User: The target is a MoaD/ThiS family protein: MALRIKLFGTLAHLAKTHELNIKLEREKPIGEILREYIPNYDKLKDVIIIVNGLRVNEEFLVKEGDEIKVFPVISGG

The starting antibody Fv, numbered sequentially along each of its heavy (HC) and light (LC) chains, is: VH: QVQLVQSGAEVKKPGSSVKVSCKASGGTFSTYQIIWVRQAPGQGLEWMGRIGNDRVPPNYAQKFQGRVTITADKSTTTAYMELSSLRSEDTAVYYCARGVYDDPVEKFVDWGQGTLVTVSS VL: DIQMTQSPSTLSASVGDRVTITCRASQSIVFFLAWYQQKPGKAPKLLIYKASTLQSGVPSRFSGSGSGTEFTLTISSLQPDDFATYYCQQSRSFTATFGQGTKLEIK

Folding the sequences together gives this model.
Amino acid sequence: MALRIKLFGTLAHLAKTHELNIKLEREKPIGEILREYIPNYDKLKDVIIIVNGLRVNEEFLVKEGDEIKVFPVISGG
Amino acid sequence: QVQLVQSGAEVKKPGSSVKVSCKASGGTFSTYQIIWVRQAPGQGLEWMGRIGNDRVPPNYAQKFQGRVTITADKSTTTAYMELSSLRSEDTAVYYCARGVYDDPVEKFVDWGQGTLVTVSS
Amino acid sequence: DIQMTQSPSTLSASVGDRVTITCRASQSIVFFLAWYQQKPGKAPKLLIYKASTLQSGVPSRFSGSGSGTEFTLTISSLQPDDFATYYCQQSRSFTATFGQGTKLEIK
């Protein structure tokens, strides 16, 4: 069973995929996973992370079976 | 089309607690999208907090942290807001609302009718 | 918490007027701003989200603009049904906050 993360906007372009499928040995902070699998993730100003329909921060521990969506914050200014 | 129906008005004494219910019906519904907002007489809207789910804990405004508890009962599709240690300034109309994501932005499209809670001695 | 400040607090206008309400955030909220309308005894009604996107079923005379820290709600030709209180609300942070409201009264 794998952790599935849907990536939107520029995140999908950076990762060259709209979805990450990652095998987890244990719960991990979602921010660690994004930094590991998305090139230049740390250069983004901010993202919005939605787990099971609710917004979380990067320290949130995710596990296999969670429904995850990640969106870039696009500055208007 | 979701409808949110709240419990009736309450009169409470200072120091007591109140628990307001918000029953959802119709359309596509999820109790994990419910937020609570209050409005004191003649005042503006004040966000109190958001319901949690199995994975994500509830989120409360700092002003209410320690006094508010927001829960849900999935079997009855009902959310609850409990406010403890009531004082006169807690007199307000309490609203529940359903958040919907137009990803990544949450908007509050469905609102309950409001519940007047009056705190007086 | 991100503070939201509206101006003016009260606005008097006549049917047919063009009115503008301003909302300022204490820090950038990018485009994470919504506008709500509330009439006495009624729950708020969503008008605009994402700063400028009109909610379904809302008349096109309502429009929103702005980004970052300064936002406006405009009603291009005021109708009798538009006399109400208007609130902006940010959702950039985990703790949403509302402006104090702008009451739009008949002149």

Model: Every structure, gain, loss and neutral result described here is a computational estimate, not a measurement.

User: What does HC p.Arg50Lys / LC p.Phe31Thr do in the first trial?

Model: The variant is about as likely to bind, by the model, so the start remains the working design. HC Arg50 grazes target Leu54 and LC Phe31 rests against target Ile74, whereas neither new residue holds a steady contact. LC Val30 also loses target Val73, while HC Tyr101 gains target Arg55, which may offset the losses.

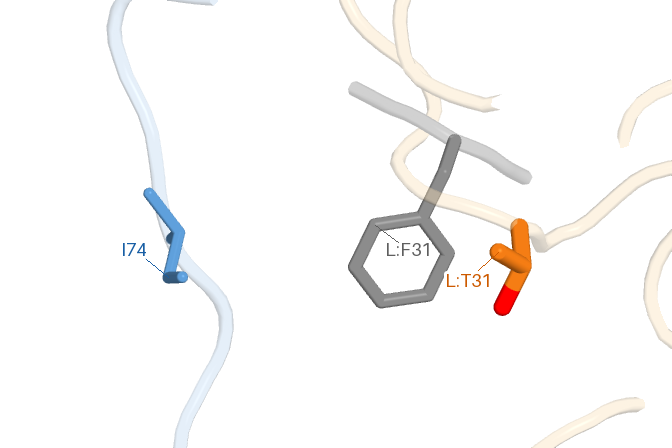
LC p.Phe31Thr beside target Ile74, with the old side chain gray, the new one orange and the target blue. These views use one predicted model apiece and draw its polar contacts as dashes; a bond that most other predictions lack is treated as absent in the text.

User: What about HC p.Asp103Glu / HC p.Pro104Tyr, in CDR-H3?

Model: By the model, this pair is more likely to bind, and it becomes the working design. HC Tyr104 keeps proline's contacts with target Ile48 and Phe71 and adds Ile50. HC Glu103 stays against target Phe71 but lacks aspartate's salt bridge to Lys69, and HC Tyr101 gains target Arg55. The larger ring plausibly covers these hydrophobic strand residues better, though neither replacement is tested alone.

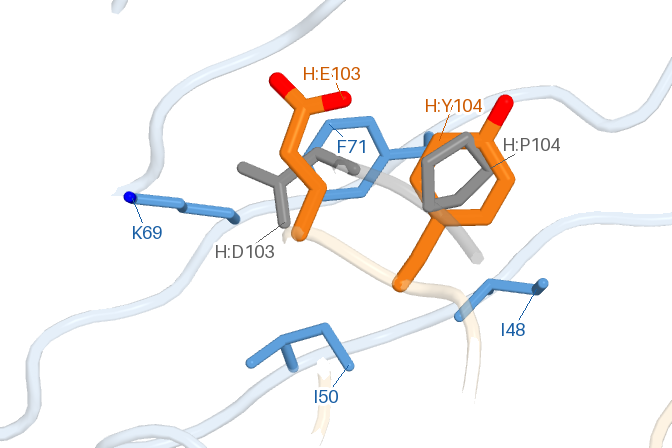
HC p.Asp103Glu / HC p.Pro104Tyr with target Ile48, Ile50, Lys69 and Phe71.

User: How does HC p.Arg55Lys / LC p.Ser91Arg fare?

Model: It is less likely to bind, by the model, and is dropped. In CDR-H2, HC Arg55 lies against target Phe60 and the like-charged Lys63, hydrogen-bonds to the Leu61 backbone and forms a salt bridge with Asp66. Lysine keeps only the bridge and meets target Asn52. New backbone hydrogen bonds, including one from LC Arg91 to target Arg55, which serine only brushes, apparently fail to compensate.

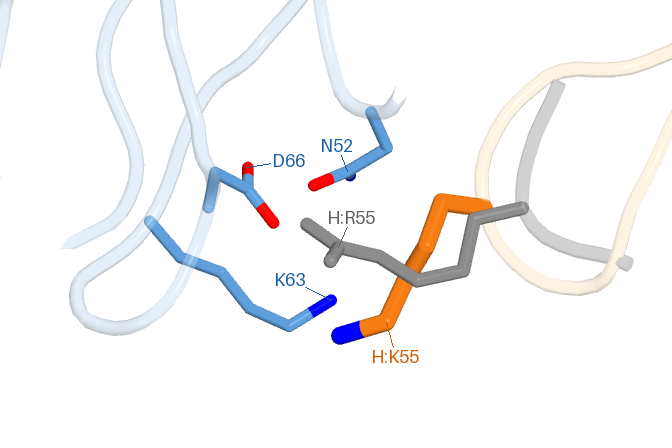
HC p.Arg55Lys near target Asn52, Lys63 and Asp66, with the old binder laid onto the new pose.

User: And LC p.Arg92Ile / LC p.Phe94Asn, in CDR-L3?

Model: Binding is less likely in the model, so the working design stands. LC Ile92 keeps the backbone hydrogen bond to target Arg55 and trades a salt bridge with Asp46 for contact with Val73. LC Asn94 hydrogen-bonds to target Arg55 but gives up phenylalanine's packing along Arg55, Val56 and Asn57, which may be the greater cost.

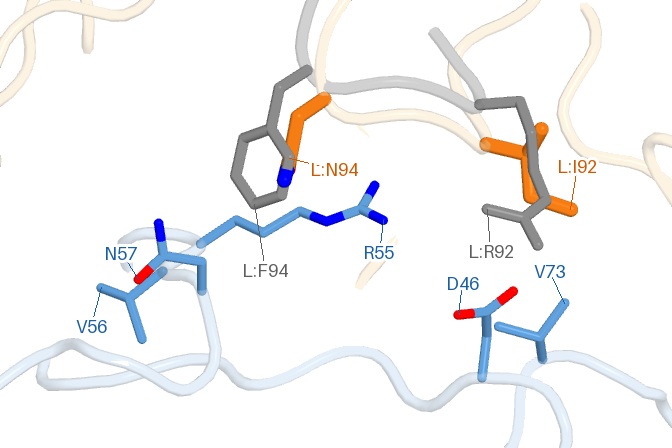
LC p.Arg92Ile / LC p.Phe94Asn with target Asp46, Arg55, Val56, Asn57 and Val73.

User: What comes of HC p.Gly52Val / HC p.Glu103Ile?

Model: The model makes it far less likely to bind, and it is discarded. Beforehand, HC Gly52 skims target Leu54 and HC Glu103 leans on target Phe71. The variant cannot be placed reliably, so its contacts are unknown. Valine might crowd CDR-H2 or restrict a backbone shape that glycine allows.

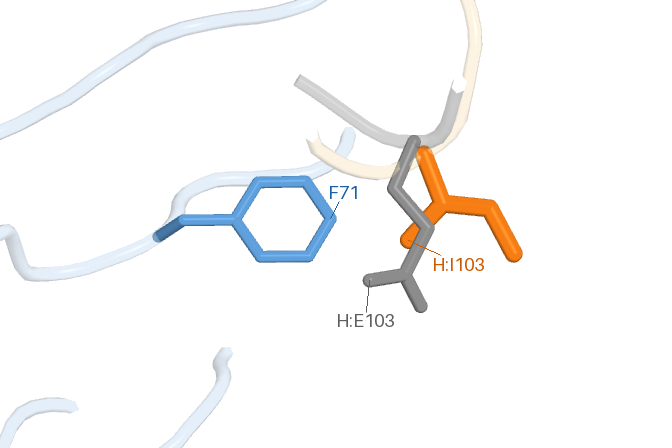
HC p.Glu103Ile beside target Phe71, with the variant laid onto the earlier design's pose.

User: What happens with HC p.Lys107Gly / LC p.Phe94Arg?

Model: It is far less likely to bind, by the model, and is not kept. HC Lys107 has no steady target contact, while LC Phe94 covers target Arg55, Val56 and Asn57. No dependable arrangement emerges for the variant. The new arginine could repel target Arg55, and glycine could loosen CDR-H3.

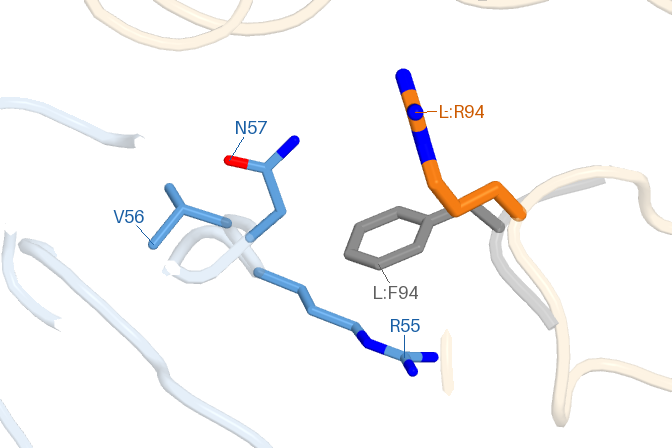
LC p.Phe94Arg by target Arg55, Val56 and Asn57, superimposed on the earlier design's pose.

User: How about HC p.Asn53Gly / LC p.Arg92Leu?

Model: Binding becomes more likely, by the model, and both replacements join the working design. LC Leu92 loses the salt bridge to target Asp46, keeps the backbone hydrogen bond to Arg55 and gains Val73. It also removes a positive charge beside target Arg55. HC Gly53 largely gives up asparagine's contact with target Leu54, which HC Tyr101 now reaches. Less repulsion and more nonpolar contact may help, but LC Ile92 offers both in a losing pair, so the partner replacement or side-chain shape probably matters.

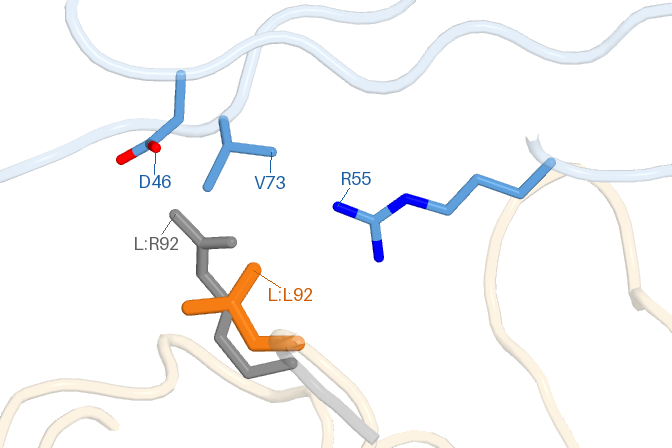
LC p.Arg92Leu with target Asp46, Arg55 and Val73.

User: What does HC p.Tyr32Arg / LC p.Phe94Leu give?

Model: A design far less likely to bind, by the model, so it is set aside. HC position 32, in CDR-H1, only grazes target Leu54 with either residue. LC Leu94 holds target Arg55 but loses Val56 and Asn57. HC Tyr101 also loses target Leu54 and HC Tyr104 loses target Ile50, suggesting a disturbance that spreads to CDR-H3.

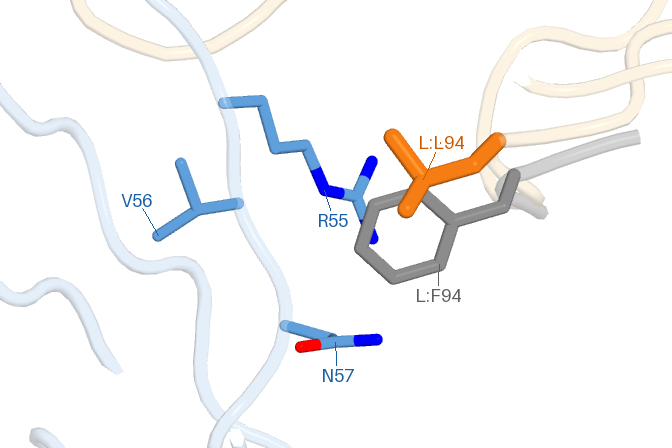
LC p.Phe94Leu with target Arg55, Val56 and Asn57.

User: And HC p.Tyr32Glu / LC p.Phe94Val?

Model: The model rates this far less likely to bind too, leaving the working design unchanged. HC Glu32 makes fuller contact with target Leu54, but LC Val94 retains only target Arg55. HC Tyr101 loses target Leu54 and Arg55, and HC Tyr104 loses target Ile50. With opposite charges faring alike, the missing aromatic rings are a likelier cause than charge.

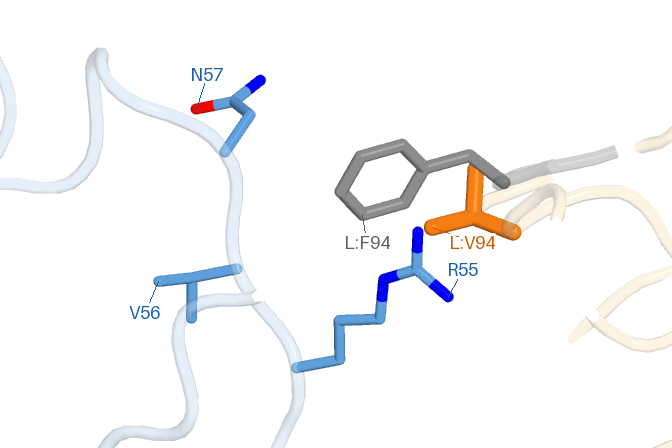
LC p.Phe94Val with target Arg55, Val56 and Asn57.

User: Where does HC p.Arg55Tyr / LC p.Leu92Phe lead?

Model: Modelled binding is far less likely, and the pair is dropped. Its placement is too uncertain to assign contacts. Tyrosine cannot reproduce arginine's salt bridge to target Asp66, and phenylalanine may be too bulky where LC Leu92 meets target Val73, but these effects cannot be separated here.

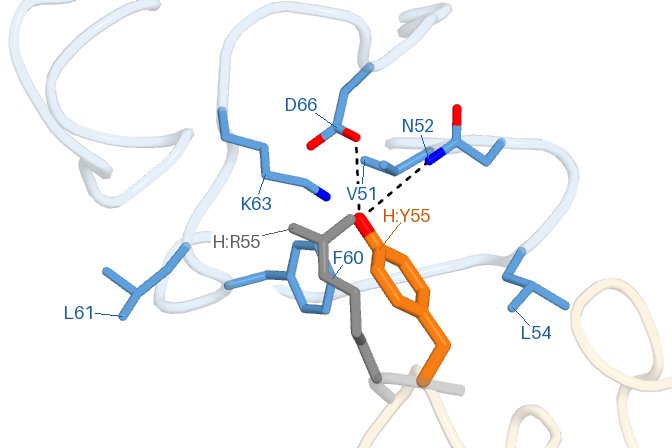
HC p.Arg55Tyr amid target residues including Phe60, Leu61, Lys63 and Asp66.

User: What is the effect of HC p.Tyr32Ala / HC p.Val56Phe?

Model: By the model, it is far less likely to bind, so neither is kept. HC Ala32 brushes target Leu54 as tyrosine does, and HC Phe56 adds target Leu54 and Val56 to valine's contact with Phe60. The contacts do not explain the drop. Every pair replacing HC Tyr32 fares badly, hinting that it supports the binder's loops.

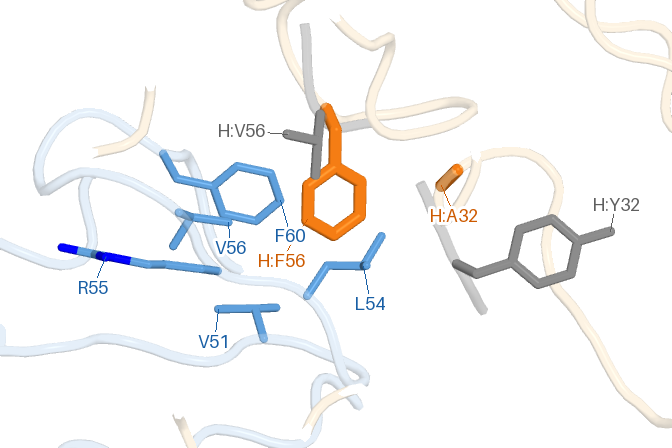
HC p.Tyr32Ala / HC p.Val56Phe with target Val51, Leu54, Arg55, Val56 and Phe60.

User: How does HC p.Gly52Ser / HC p.Arg55Lys compare?

Model: It comes out far less likely to bind in the model and is discarded. HC Ser52, like glycine, skims target Leu54. HC Lys55 scarcely reaches target Phe60 and loses arginine's links to Leu61, Lys63 and Asp66. HC Tyr101 also loses target Leu54, and LC Phe94 target Asn57. Lysine seems a poor substitute for arginine's broad, hydrogen-bonding tip, although serine may contribute.

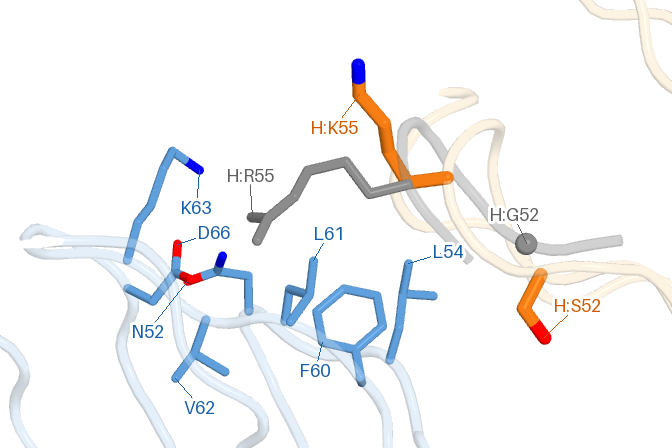
HC p.Gly52Ser / HC p.Arg55Lys with target residues including Leu54, Phe60, Leu61, Lys63 and Asp66.

User: What about HC p.Tyr101Arg / LC p.Phe32Leu?

Model: The modelled likelihood of binding is about unchanged, and the working design stays. HC Arg101 keeps target Ile50 and exchanges Leu54 and Arg55 for packing and a backbone hydrogen bond at Gly53. LC position 32 shifts from target Ile48 to Val73. CDR-H2 gains contacts while HC Tyr104 loses target Ile50, so the changes may cancel.

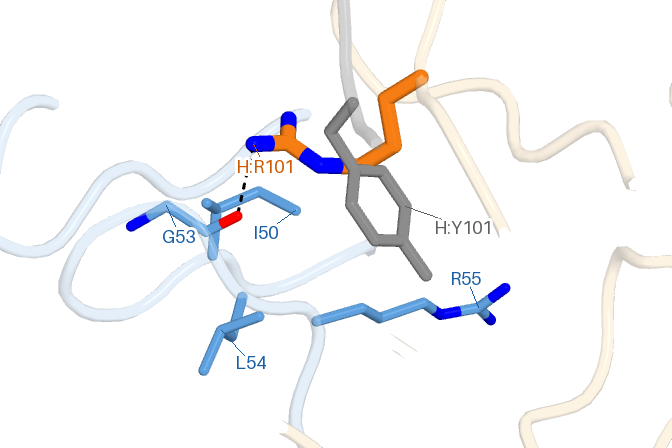
HC p.Tyr101Arg with target Ile50, Gly53, Leu54 and Arg55.

User: And HC p.Arg55Tyr / HC p.Tyr104Gly?

Model: It is roughly as likely to bind, by the model, and is not adopted. HC Tyr55 lies against target Leu54 and Phe60 without arginine's polar bonds. HC Gly104 loses target Ile50 and only grazes Ile48 and Phe71. Gains elsewhere, including a backbone hydrogen bond from LC Ser91 to target Arg55, hardly explain why such losses are tolerated.

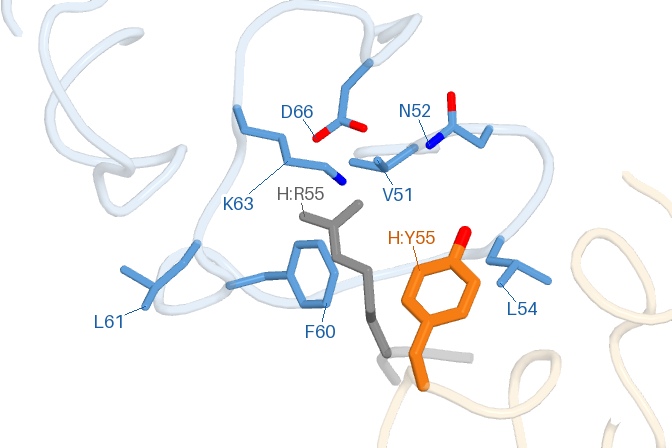
HC p.Arg55Tyr near target residues including Leu54, Phe60 and Asp66.

User: What does HC p.Phe108Tyr / LC p.Phe94Leu do?

Model: The model finds it more likely to bind, making it the working design. HC position 108 has no steady target contact before or after, and LC Leu94 keeps target Arg55 and Asn57 but loses Val56. Elsewhere, HC Arg50 gains a hydrogen bond to the target Arg55 backbone, HC Val56 meets target Val56, and HC Pro57 meets target Phe60. The benefit may be indirect, through better seating of CDR-H2. The earlier loss with LC Leu94 therefore probably reflects its partner, HC p.Tyr32Arg, or a need for HC Tyr108.

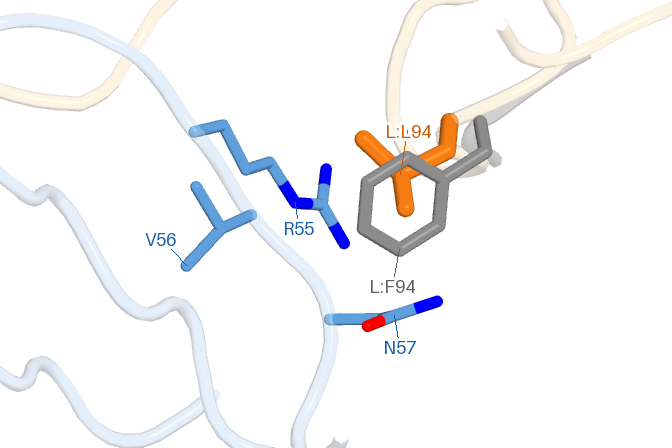
LC p.Phe94Leu beside target Arg55, Val56 and Asn57.

User: How does HC p.Asp54Glu / LC p.Ser93Ala turn out?

Model: Less likely to bind, by the model, so it is dropped. Neither acid at HC position 54 steadily contacts the target, and LC position 93 brushes target Arg55 either way. HC Arg50 loses its hydrogen bond to that residue's backbone, a possible cause.

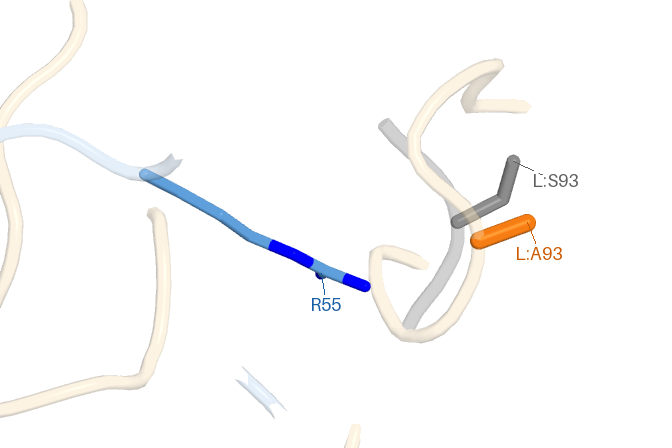
LC p.Ser93Ala beside target Arg55.

User: What follows from HC p.Thr28Ser / HC p.Tyr104Ile?

Model: Binding is about equally likely in the model, and the working design is retained. HC position 28 makes no lasting contact with either side chain. HC Ile104 still covers target Ile48 and Phe71, although both it and HC Tyr101 lose target Ile50. A smaller hydrophobic residue appears adequate here.

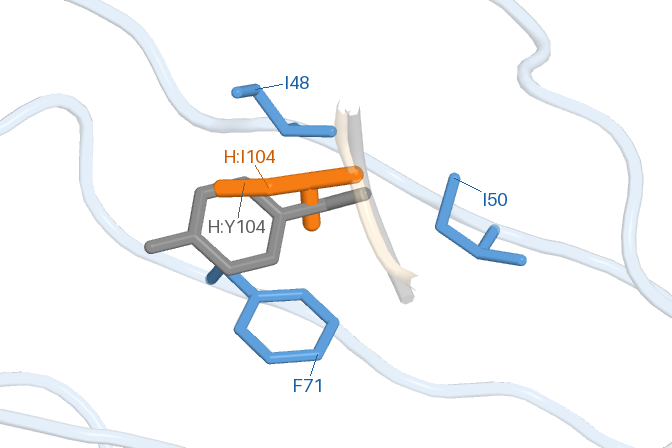
HC p.Tyr104Ile with target Ile48, Ile50 and Phe71.

User: And HC p.Tyr101Lys / LC p.Ser93Trp?

Model: This variant is far less likely to bind, by the model, and is not kept. Beforehand, HC Tyr101 spans target Ile50, Leu54 and Arg55, and LC Ser93 just reaches target Arg55. Afterwards there is no trustworthy placement. Lysine may bring unfavorable charge, or tryptophan may not fit.

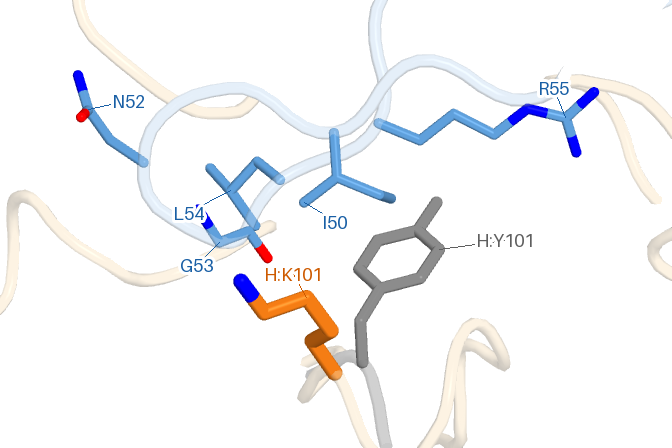
HC p.Tyr101Lys with target Ile50, Asn52, Gly53, Leu54 and Arg55, overlaid on the earlier design's pose.

User: Which design is best overall?

Model: The one carrying HC p.Asn53Gly / HC p.Asp103Glu / HC p.Pro104Tyr / HC p.Phe108Tyr / LC p.Arg92Leu / LC p.Phe94Leu. By the model it is far more likely to bind than the start, and its interface is confidently predicted.

Its sequence is: VH: QVQLVQSGAEVKKPGSSVKVSCKASGGTFSTYQIIWVRQAPGQGLEWMGRIGGDRVPPNYAQKFQGRVTITADKSTTTAYMELSSLRSEDTAVYYCARGVYDEYVEKYVDWGQGTLVTVSS VL: DIQMTQSPSTLSASVGDRVTITCRASQSIVFFLAWYQQKPGKAPKLLIYKASTLQSGVPSRFSGSGSGTEFTLTISSLQPDDFATYYCQQSLSLTATFGQGTKLEIK

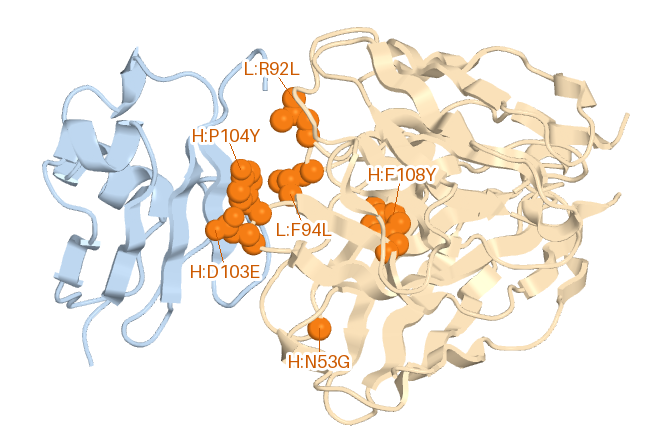
The whole final complex, with the target pale blue, the binder pale orange and side chains that differ from the start as orange spheres.

User: What does this target want from a binder?

Model: The predictions favor nonpolar cover for target Ile48, Ile50 and Phe71, supplied largely by HC Tyr101, HC Tyr104 and LC Phe32, though HC position 104 tolerates smaller residues. Along target Leu54 to Asn57, they favor hydrogen bonds to Arg55 involving backbone atoms, from HC Arg50 and LC positions 91 and 92, with leucine at LC 94 and another at LC 92 reaching target Val73. Around target Phe60 and Asp66, arginine at HC 55 combines packing, a hydrogen bond and a salt bridge, with HC Val56 and Pro57 adding nonpolar contact.

The predictions argue against replacing HC Tyr32 or Gly52, against lysine at HC 55, and against polar or charged residues at LC 94. Bulky aromatics at LC 92 or 93 also look risky. Because all replacements come in pairs, each of these preferences remains an inference.